User: What surface does this minibinder cover on its target, a Dyadobacter VRR-NUC domain-containing protein?

Target: MESIRWLESDIQSFIVLKLRDLLQDEPGSYIFWGDMGGMKTTVRTASKAKALGLEQGIPDLFLMFPGHRLVCIELKRKGGVVSGEQKKKHAAMQEMGFPVYVVKAKTPADGWSQVLTILQRYGI

Starting binder: SRKEDVKKLALDSMKYLKENFDKYLKKKSAKSKDNSDDDDDDKKKKIKEAAKVFFDIFGGFLNYLKSL

Predicted complex (target, then binder):
């Protein structure tokens, strides 16, 4: 089973599903969204992503926790490289007081485990 | 109610986002008082780049609020 090569989009879609599932049990414990606003629902309908000409990267995930704490999660496949443009974006976010977490994942379960660890830091 | 809890978190978060960006702008403006023409152009460019990042984040948050 570990021979399957996962696309970053597959891993992120799994993470988004798990984030939504967790909220069904604890509504209002956090807020999350992607770069494109309605992305958490509409990206799973492939026609919108295809119509937008979605580039090889995937949108950043933003999480808002109680106590006024915004974080960004940048998902990469294991071995992926953060581009110079992404580094500039992350630096600007950090200067505004918004932490950035880079999650490098080989599988959907690995990605979710890392995201869950981040959630637990913020009391989820 | 839980609907009110989500709305409260959303409103508090909007305030927080604006406050953090305002603090950032204040810091960047204060650092430019020791001016040259090159420093002014670089400062404006960095502020414009940071503003684009902030408004992308803020816009995504506003779209989330519309879905509530």
């Amino acid at each position: 089973m570990e021979s399957i090569r996962w696309l970053e989009s597959d891993i992120q879609s799994f993470i988004v599903l798990k984030l939504r599932d967790l909220l069904q049990d604890e509504p209002g414990s956090y807020i999350f969204w992607g770069d494109m606003g309605g992305m958490k629902t509409t990206v799973r309908t492939a026609s919108k992503a295809k119509a937008l000409g979605l580039e090889q990267g995937i949108p950043d995930l933003f999480l808002m926790f109680p106590g006024h704490r915004l974080v960004c999660i940048e998902l990469k496949r294991k071995g992926g490289v953060v581009s110079g443009e992404q580094k500039k974006k992350h630096a600007a976010m950090q200067e505004m007081g918004f932490p950035v977490y880079v999650v490098k994942a080989k599988t959907p379960a690995d990605g979710w485990s890392q995201v869950l660890t981040i959630l637990q830091r913020y009391g989820i | 109610s839980r609907k009110e809890d989500v709305k409260k978190l959303a409103l508090d978060s909007m305030k927080y986002l604006k406050e953090n960006f305002d603090k950032y702008l204040k810091k960047k403006s204060a650092k430019s008082k020791d001016n040259s023409d090159d420093d002014d152009d670089d400062k404006k460019k960095k502020i414009k780049e940071a503003a684009k990042v902030f408004f992308d984040i803020f816009g995504g948050f506003l779209n989330y609020l519309k879905s509530l």

Model: Its two helices cover a hydrophobic patch including the target's Ile31, Trp33, Phe62, Met64, Leu70, Met96 and Phe98, with charged residues at the rim. All structures and binding effects here are computed, not measured.

User: The first round swaps binder Leu17 to Val. The leucine touches target Met64, Leu70 and Phe98. Any binding benefit?

Model: Yes, a predicted benefit, so it carries forward. Val17 keeps only Phe98, while binder Ile57 gains target Leu70. A smaller side chain may let the helices settle better.

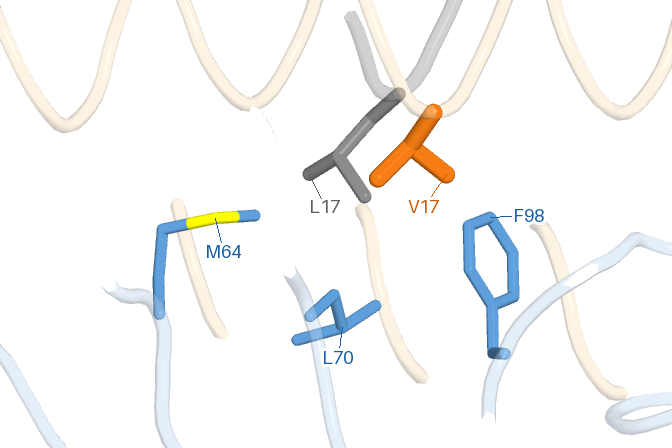
Leu17 to Val near target Met64, Leu70 and Phe98, with the old side chain gray, the new orange and target residues blue. Each close-up shows one of several predicted models, with close polar atoms joined by dashes; the text goes by what most predictions agree on, which may be fewer bonds.

User: Next come Glu49 to Arg and Lys52 to Gln. Glu49 rests against target Lys88; Lys52 has no lasting contact. Is it true that binding is unaffected?

Model: No, predicted binding drops, and both are set aside. Arg49 forms a salt bridge with target Glu85 but brings positive charge near Lys88. That repulsion might offset the bridge, though neither swap is isolated.

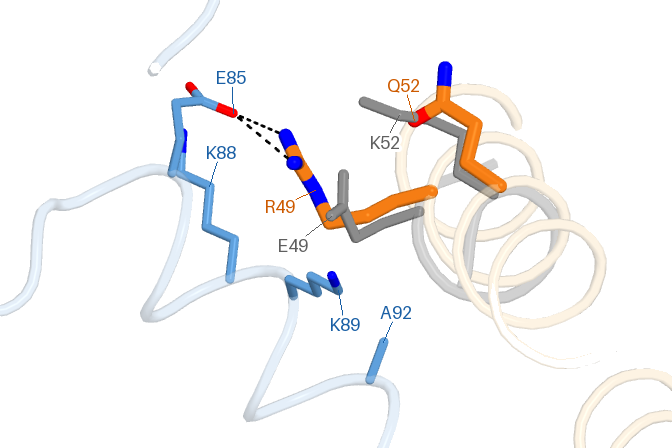
Glu49 to Arg and Lys52 to Gln, with target Glu85, Lys88, Lys89 and Ala92.

User: Tyr16 lies against target His68 and Phe98 and hydrogen-bonds to the His68 backbone. Does Tyr16 to Lys gain or lose affinity against the running best?

Model: It loses heavily in the prediction, with no reliable bound arrangement. Lysine probably cannot replace the ring's broad packing, and it brings charge to a greasy surface.

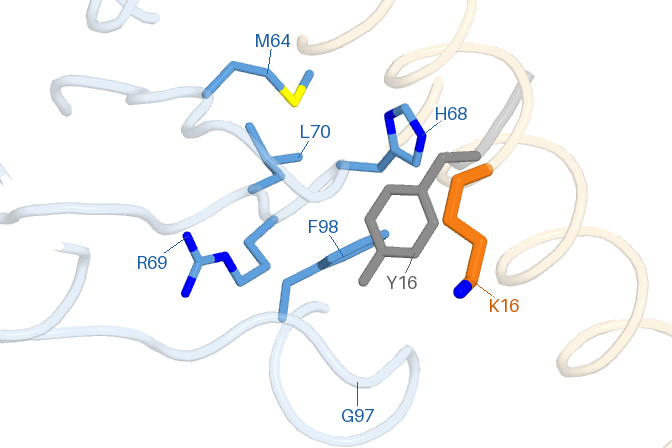
Tyr16 to Lys, with target Met64, His68, Leu70 and Phe98.

User: Any benefit from Val6 to Gln, Glu49 to Arg and Ile57 to Met? Val6 grazes target Gly28 and Ile31, Glu49 meets Lys88, and Ile57 contacts Trp33, Phe62, Leu70 and Phe98.

Model: None. The trio is a severe predicted liability and yields no convincing complex. Flexible methionine might disturb central packing, but the blame cannot be assigned.

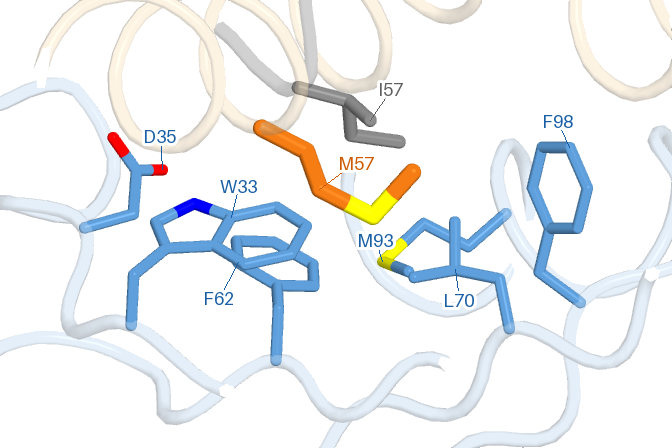
Ile57 to Met, overlaid on the earlier design's pose, with target Trp33, Phe62, Leu70 and Phe98.

User: Take Val6 to Gln and Glu49 to Arg again, now with Phe61 to Leu. Phe61 touches target Ile31, Trp33 and Met64. Is binding unchanged?

Model: No, predicted binding rises, giving a new running best. Gln6 meets Ile31, Arg49 bridges to Glu85, and Leu61 keeps Trp33. Binder Asp12 gains a hydrogen bond to target His68. The contrast with the previous round points to Leu61, retaining Ile57, or both.

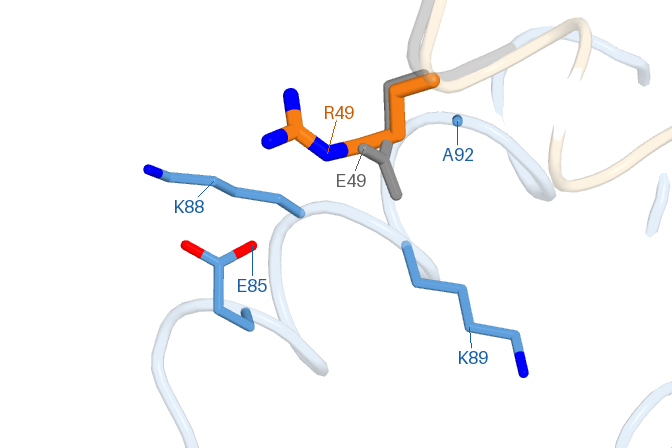
Glu49 to Arg, with target Glu85, Lys88, Lys89 and Ala92.

User: Do Gln6 to Trp, Asp12 to Tyr and Leu61 to Gln gain or lose affinity? The current residues contact target Ile31, His68 and Trp33, respectively.

Model: Predicted affinity falls sharply, and the binder finds no dependable placement. Added bulk, loss of aspartate's hydrogen bond or a polar group against Trp33 could each contribute.

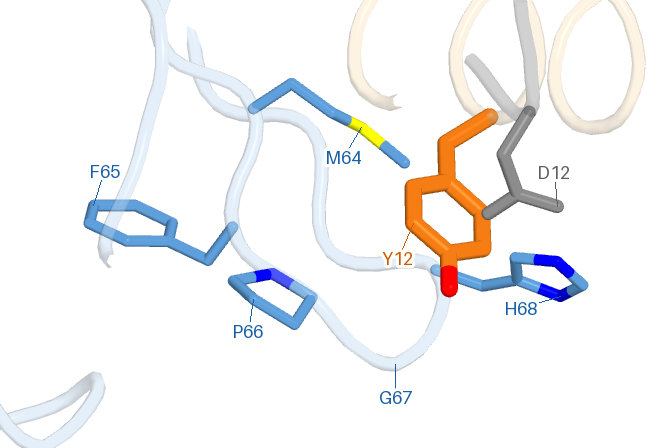
Asp12 to Tyr, overlaid on the earlier design's pose, with target Met64, Pro66 and His68.

User: Any benefit from Phe21 to Tyr, Val53 to Ile and Asp56 to Ser? Phe21 touches target Met96, Val53 touches Met93 and Met96, and Asp56 sits near the like-charged Asp35.

Model: No predicted benefit or harm, so the running best stays. Tyr21 keeps Met96, Ile53 keeps only Met93, and Ser56 makes no lasting contact. The repulsion may be minor, or the effects may cancel.

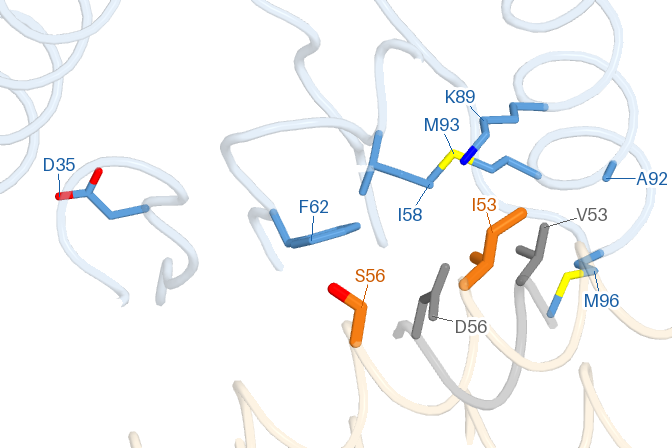
Val53 to Ile and Asp56 to Ser, with target Asp35, Met93 and Met96.

User: Is it true that Val17 to Phe with Asp56 to Asn leaves binding unaffected? Val17 touches target Phe98, and Asp56 neighbors Asp35.

Model: No, predicted binding drops steeply. Phe17 reaches Leu70 as well as Phe98, and Asn56 skims Asp35, but binder Asp12 loses its hydrogen bond to target His68. Crowding at position 17 would fit the first round, though Asn56 may contribute.

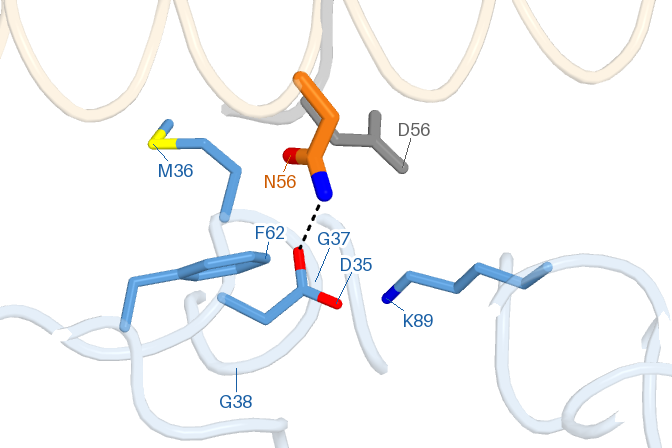
Asp56 to Asn, with target Asp35, Phe62 and Lys89.

User: Does Ser13 to Ala with Lys52 to Gln gain or lose affinity? Ser13 touches target Met64, while Lys52 has no regular partner.

Model: It gains predicted affinity and becomes the running best. Ala13 keeps Met64, and binder Tyr16 and Tyr64 pick up target Leu70 and Trp33, respectively. Alanine favors helices and plausibly suits this nonpolar spot, although Gln52, still without a partner, could help indirectly.

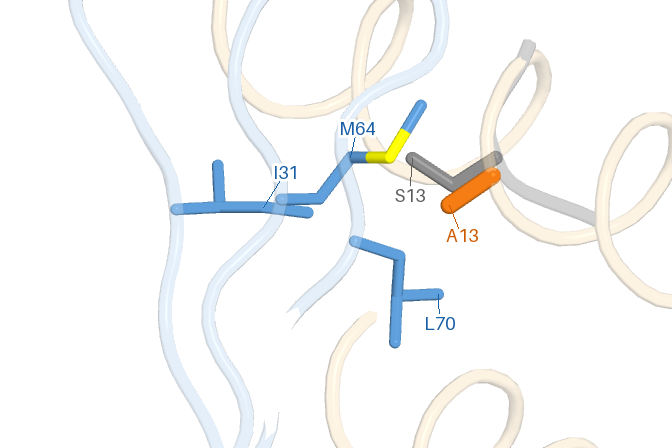
Ser13 to Ala, with target Ile31, Met64 and Leu70.

User: Any benefit from Arg2 to Asn, Gln6 to Trp and Asn20 to Ile? Arg2 touches target Pro27, Gln6 touches Ile31, and Asn20 lies against Phe98 while hydrogen-bonding to the Met96 backbone.

Model: None. This is a major predicted liability, with no trustworthy binding mode. Isoleucine's side chain cannot make that hydrogen bond, and Trp6 appears in another steep loss, so both are suspects.

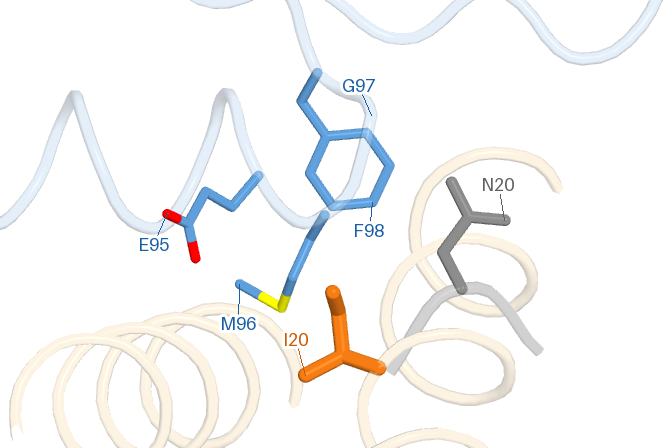
Asn20 to Ile, overlaid on the earlier design's pose, with target Met96, Gly97 and Phe98.

User: Do Asp5 to Lys, Lys44 to Ile and Val53 to Ile leave binding unaffected? Asp5 brushes target Pro27 and Gly28, Lys44 has no stable contact, and Val53 meets Lys89, Met93 and Met96.

Model: Yes, essentially unaffected in the prediction, and none is kept. Lys5 rests on Gly28, Ile44 stays unengaged, and Ile53 adds Ala92. These additions may be too peripheral to matter.

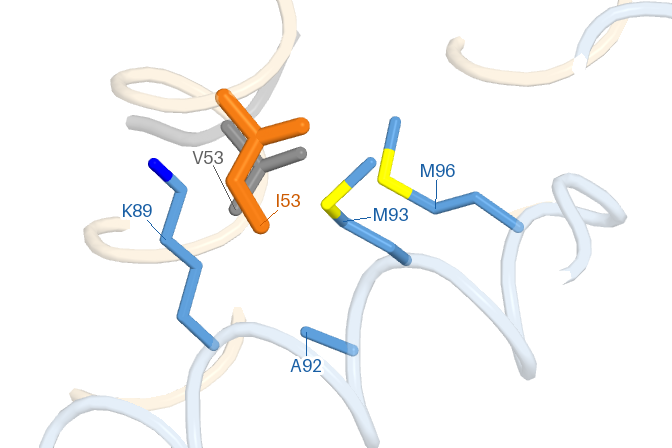
Val53 to Ile, with target Lys89, Ala92, Met93 and Met96.

User: Binder Tyr64 contacts target Ile31 and Trp33. Does Tyr64 to Phe gain or lose affinity?

Model: Neither; predicted affinity is conserved, and tyrosine stays. Phe64 keeps Ile31 but loses Trp33. The hydroxyl appears dispensable.

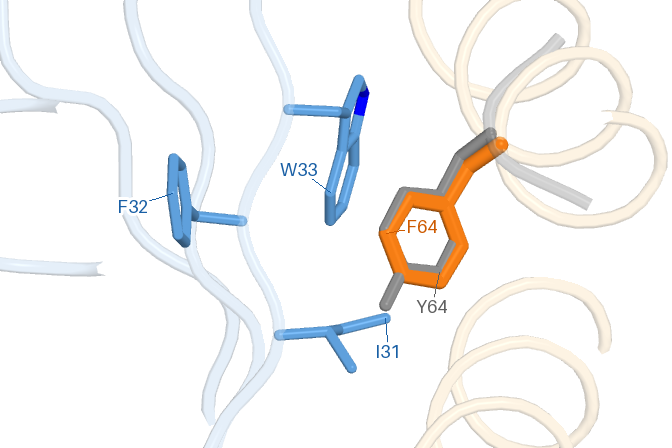
Tyr64 to Phe, with target Ile31, Phe32 and Trp33.

User: Leu61 sits against target Trp33. Any benefit from Leu61 to Tyr?

Model: None. It is a large predicted liability, leaving no credible docked structure. Since phenylalanine is accommodated in earlier designs, the hydroxyl may be the trouble, perhaps together with ring bulk.

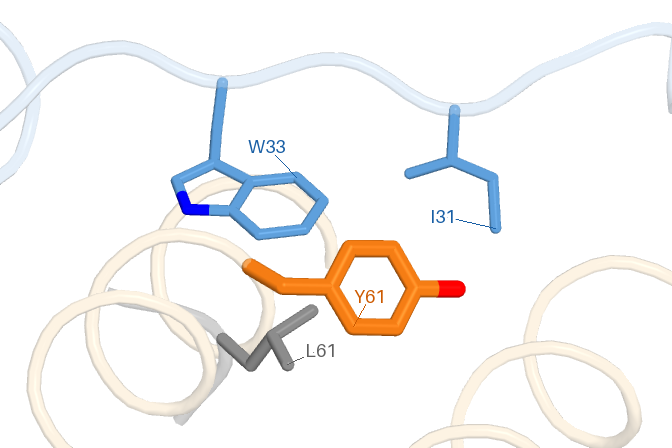
Leu61 to Tyr, with target Ile31 and Trp33.

User: Is binding unaffected by Val53 to Ile, Ile57 to Met and Gly59 to Asn? Val53 touches target Lys89, Met93 and Met96, Ile57 touches Phe62 and Phe98, and Gly59 has no consistent contact.

Model: Yes, the prediction hardly moves, so the running best stands. Ile53 keeps the same partners, Met57 adds Leu70, and Asn59 engages nothing steadily. Methionine's earlier showing therefore seems to depend on the surrounding sequence.

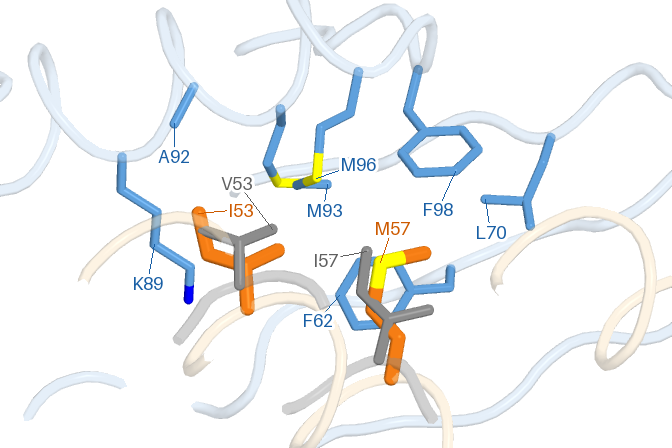
Ile57 to Met and Val53 to Ile, with target Phe62, Leu70, Met93, Met96 and Phe98.

User: Does Arg2 to Asn alone gain or lose affinity? Arg2 leans on target Pro27.

Model: Neither, as modelled, and arginine stays. Asn2 also touches Pro27, suggesting that this edge needs no charge and shifting suspicion in the earlier trio toward Trp6 and Ile20.

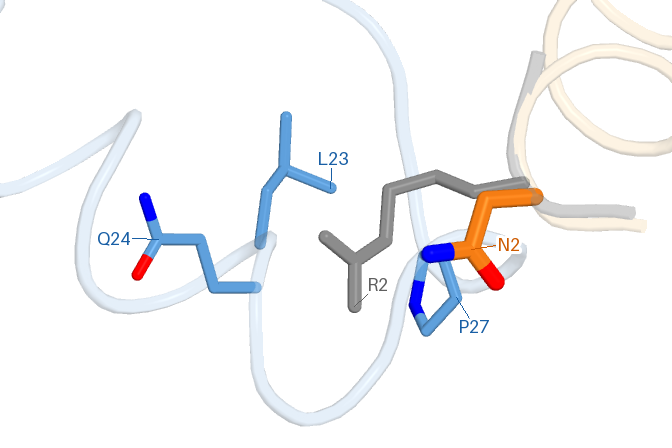
Arg2 to Asn, with target Leu23, Gln24 and Pro27.

User: Any benefit from Asp5 to Lys alone, where aspartate just reaches target Pro27 and Gly28?

Model: No predicted benefit or harm, so it is not kept. Lys5 contacts Gly28. With both those target residues uncharged, the charge reversal probably matters little.

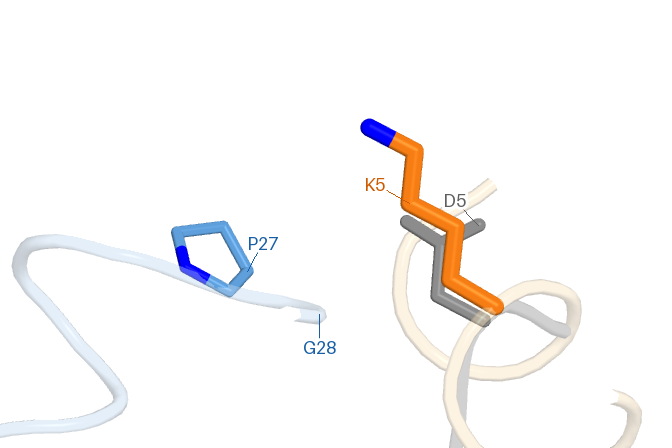
Asp5 to Lys, with target Pro27 and Gly28.

User: Is it true that Val53 to Ile alone leaves binding unaffected? The valine contacts target Lys89, Met93 and Met96.

Model: Yes, predicted binding is essentially level, and valine stays. Ile53 adds Ala92, so there seems to be room for the extra carbon but little reward.

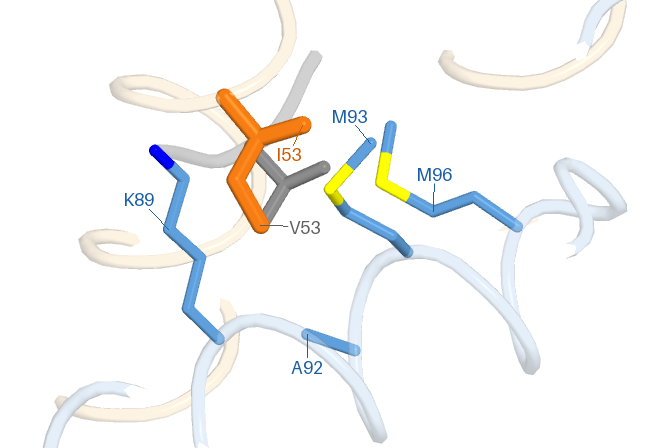
Val53 to Ile, with target Lys89, Ala92, Met93 and Met96.

User: Which design is best overall?

Model: The one carrying Val6 to Gln, Ser13 to Ala, Leu17 to Val, Glu49 to Arg, Lys52 to Gln and Phe61 to Leu. It is predicted to bind far better than the start, with a confidently modelled interface.

Final binder: SRKEDQKKLALDAMKYVKENFDKYLKKKSAKSKDNSDDDDDDKKKKIKRAAQVFFDIFGGLLNYLKSL

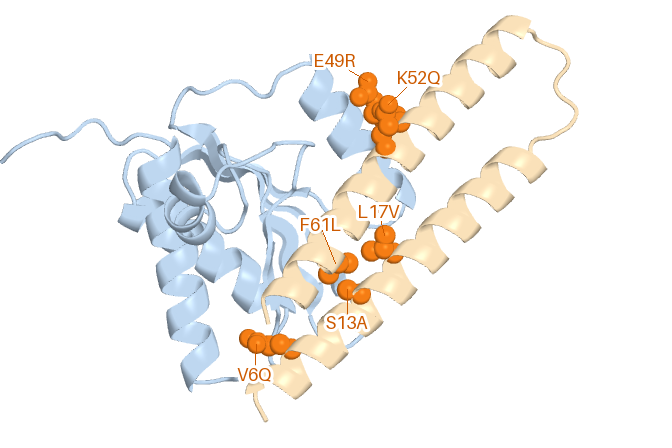
The final complex, with the target pale blue, the binder pale orange and side chains that differ from the start as orange spheres.

User: What does this target want from a binder?

Model: The predictions favor a hydrophobic center with modestly sized side chains around binder Tyr16, which spans target Met64, His68, Leu70 and Phe98. That means Val17 against Phe98, isoleucine or sometimes methionine at 57 against Phe62, and valine or isoleucine at 53 against Met93 and Met96. Ala13 against Met64 and Leu61 against Trp33 also fit, though each arrives with other swaps. Binder positions 21 and 64 accept either phenylalanine or tyrosine.

At the rim, the best model has binder Asp12 and Asn20 hydrogen-bonding to target His68 and the Met96 backbone, and binder Lys28 and Arg49 pairing with target Glu95 and Glu85. Their individual worth is unresolved, while binder positions 2 and 5 appear tolerant.

The predictions argue most clearly against Lys16 and Tyr61 in the binder. Trp6, Tyr12, Phe17, Ile20, Asn56 and Gln61 deserve caution, although they fare badly only in combinations. Extra contacts alone do not promise stronger predicted binding.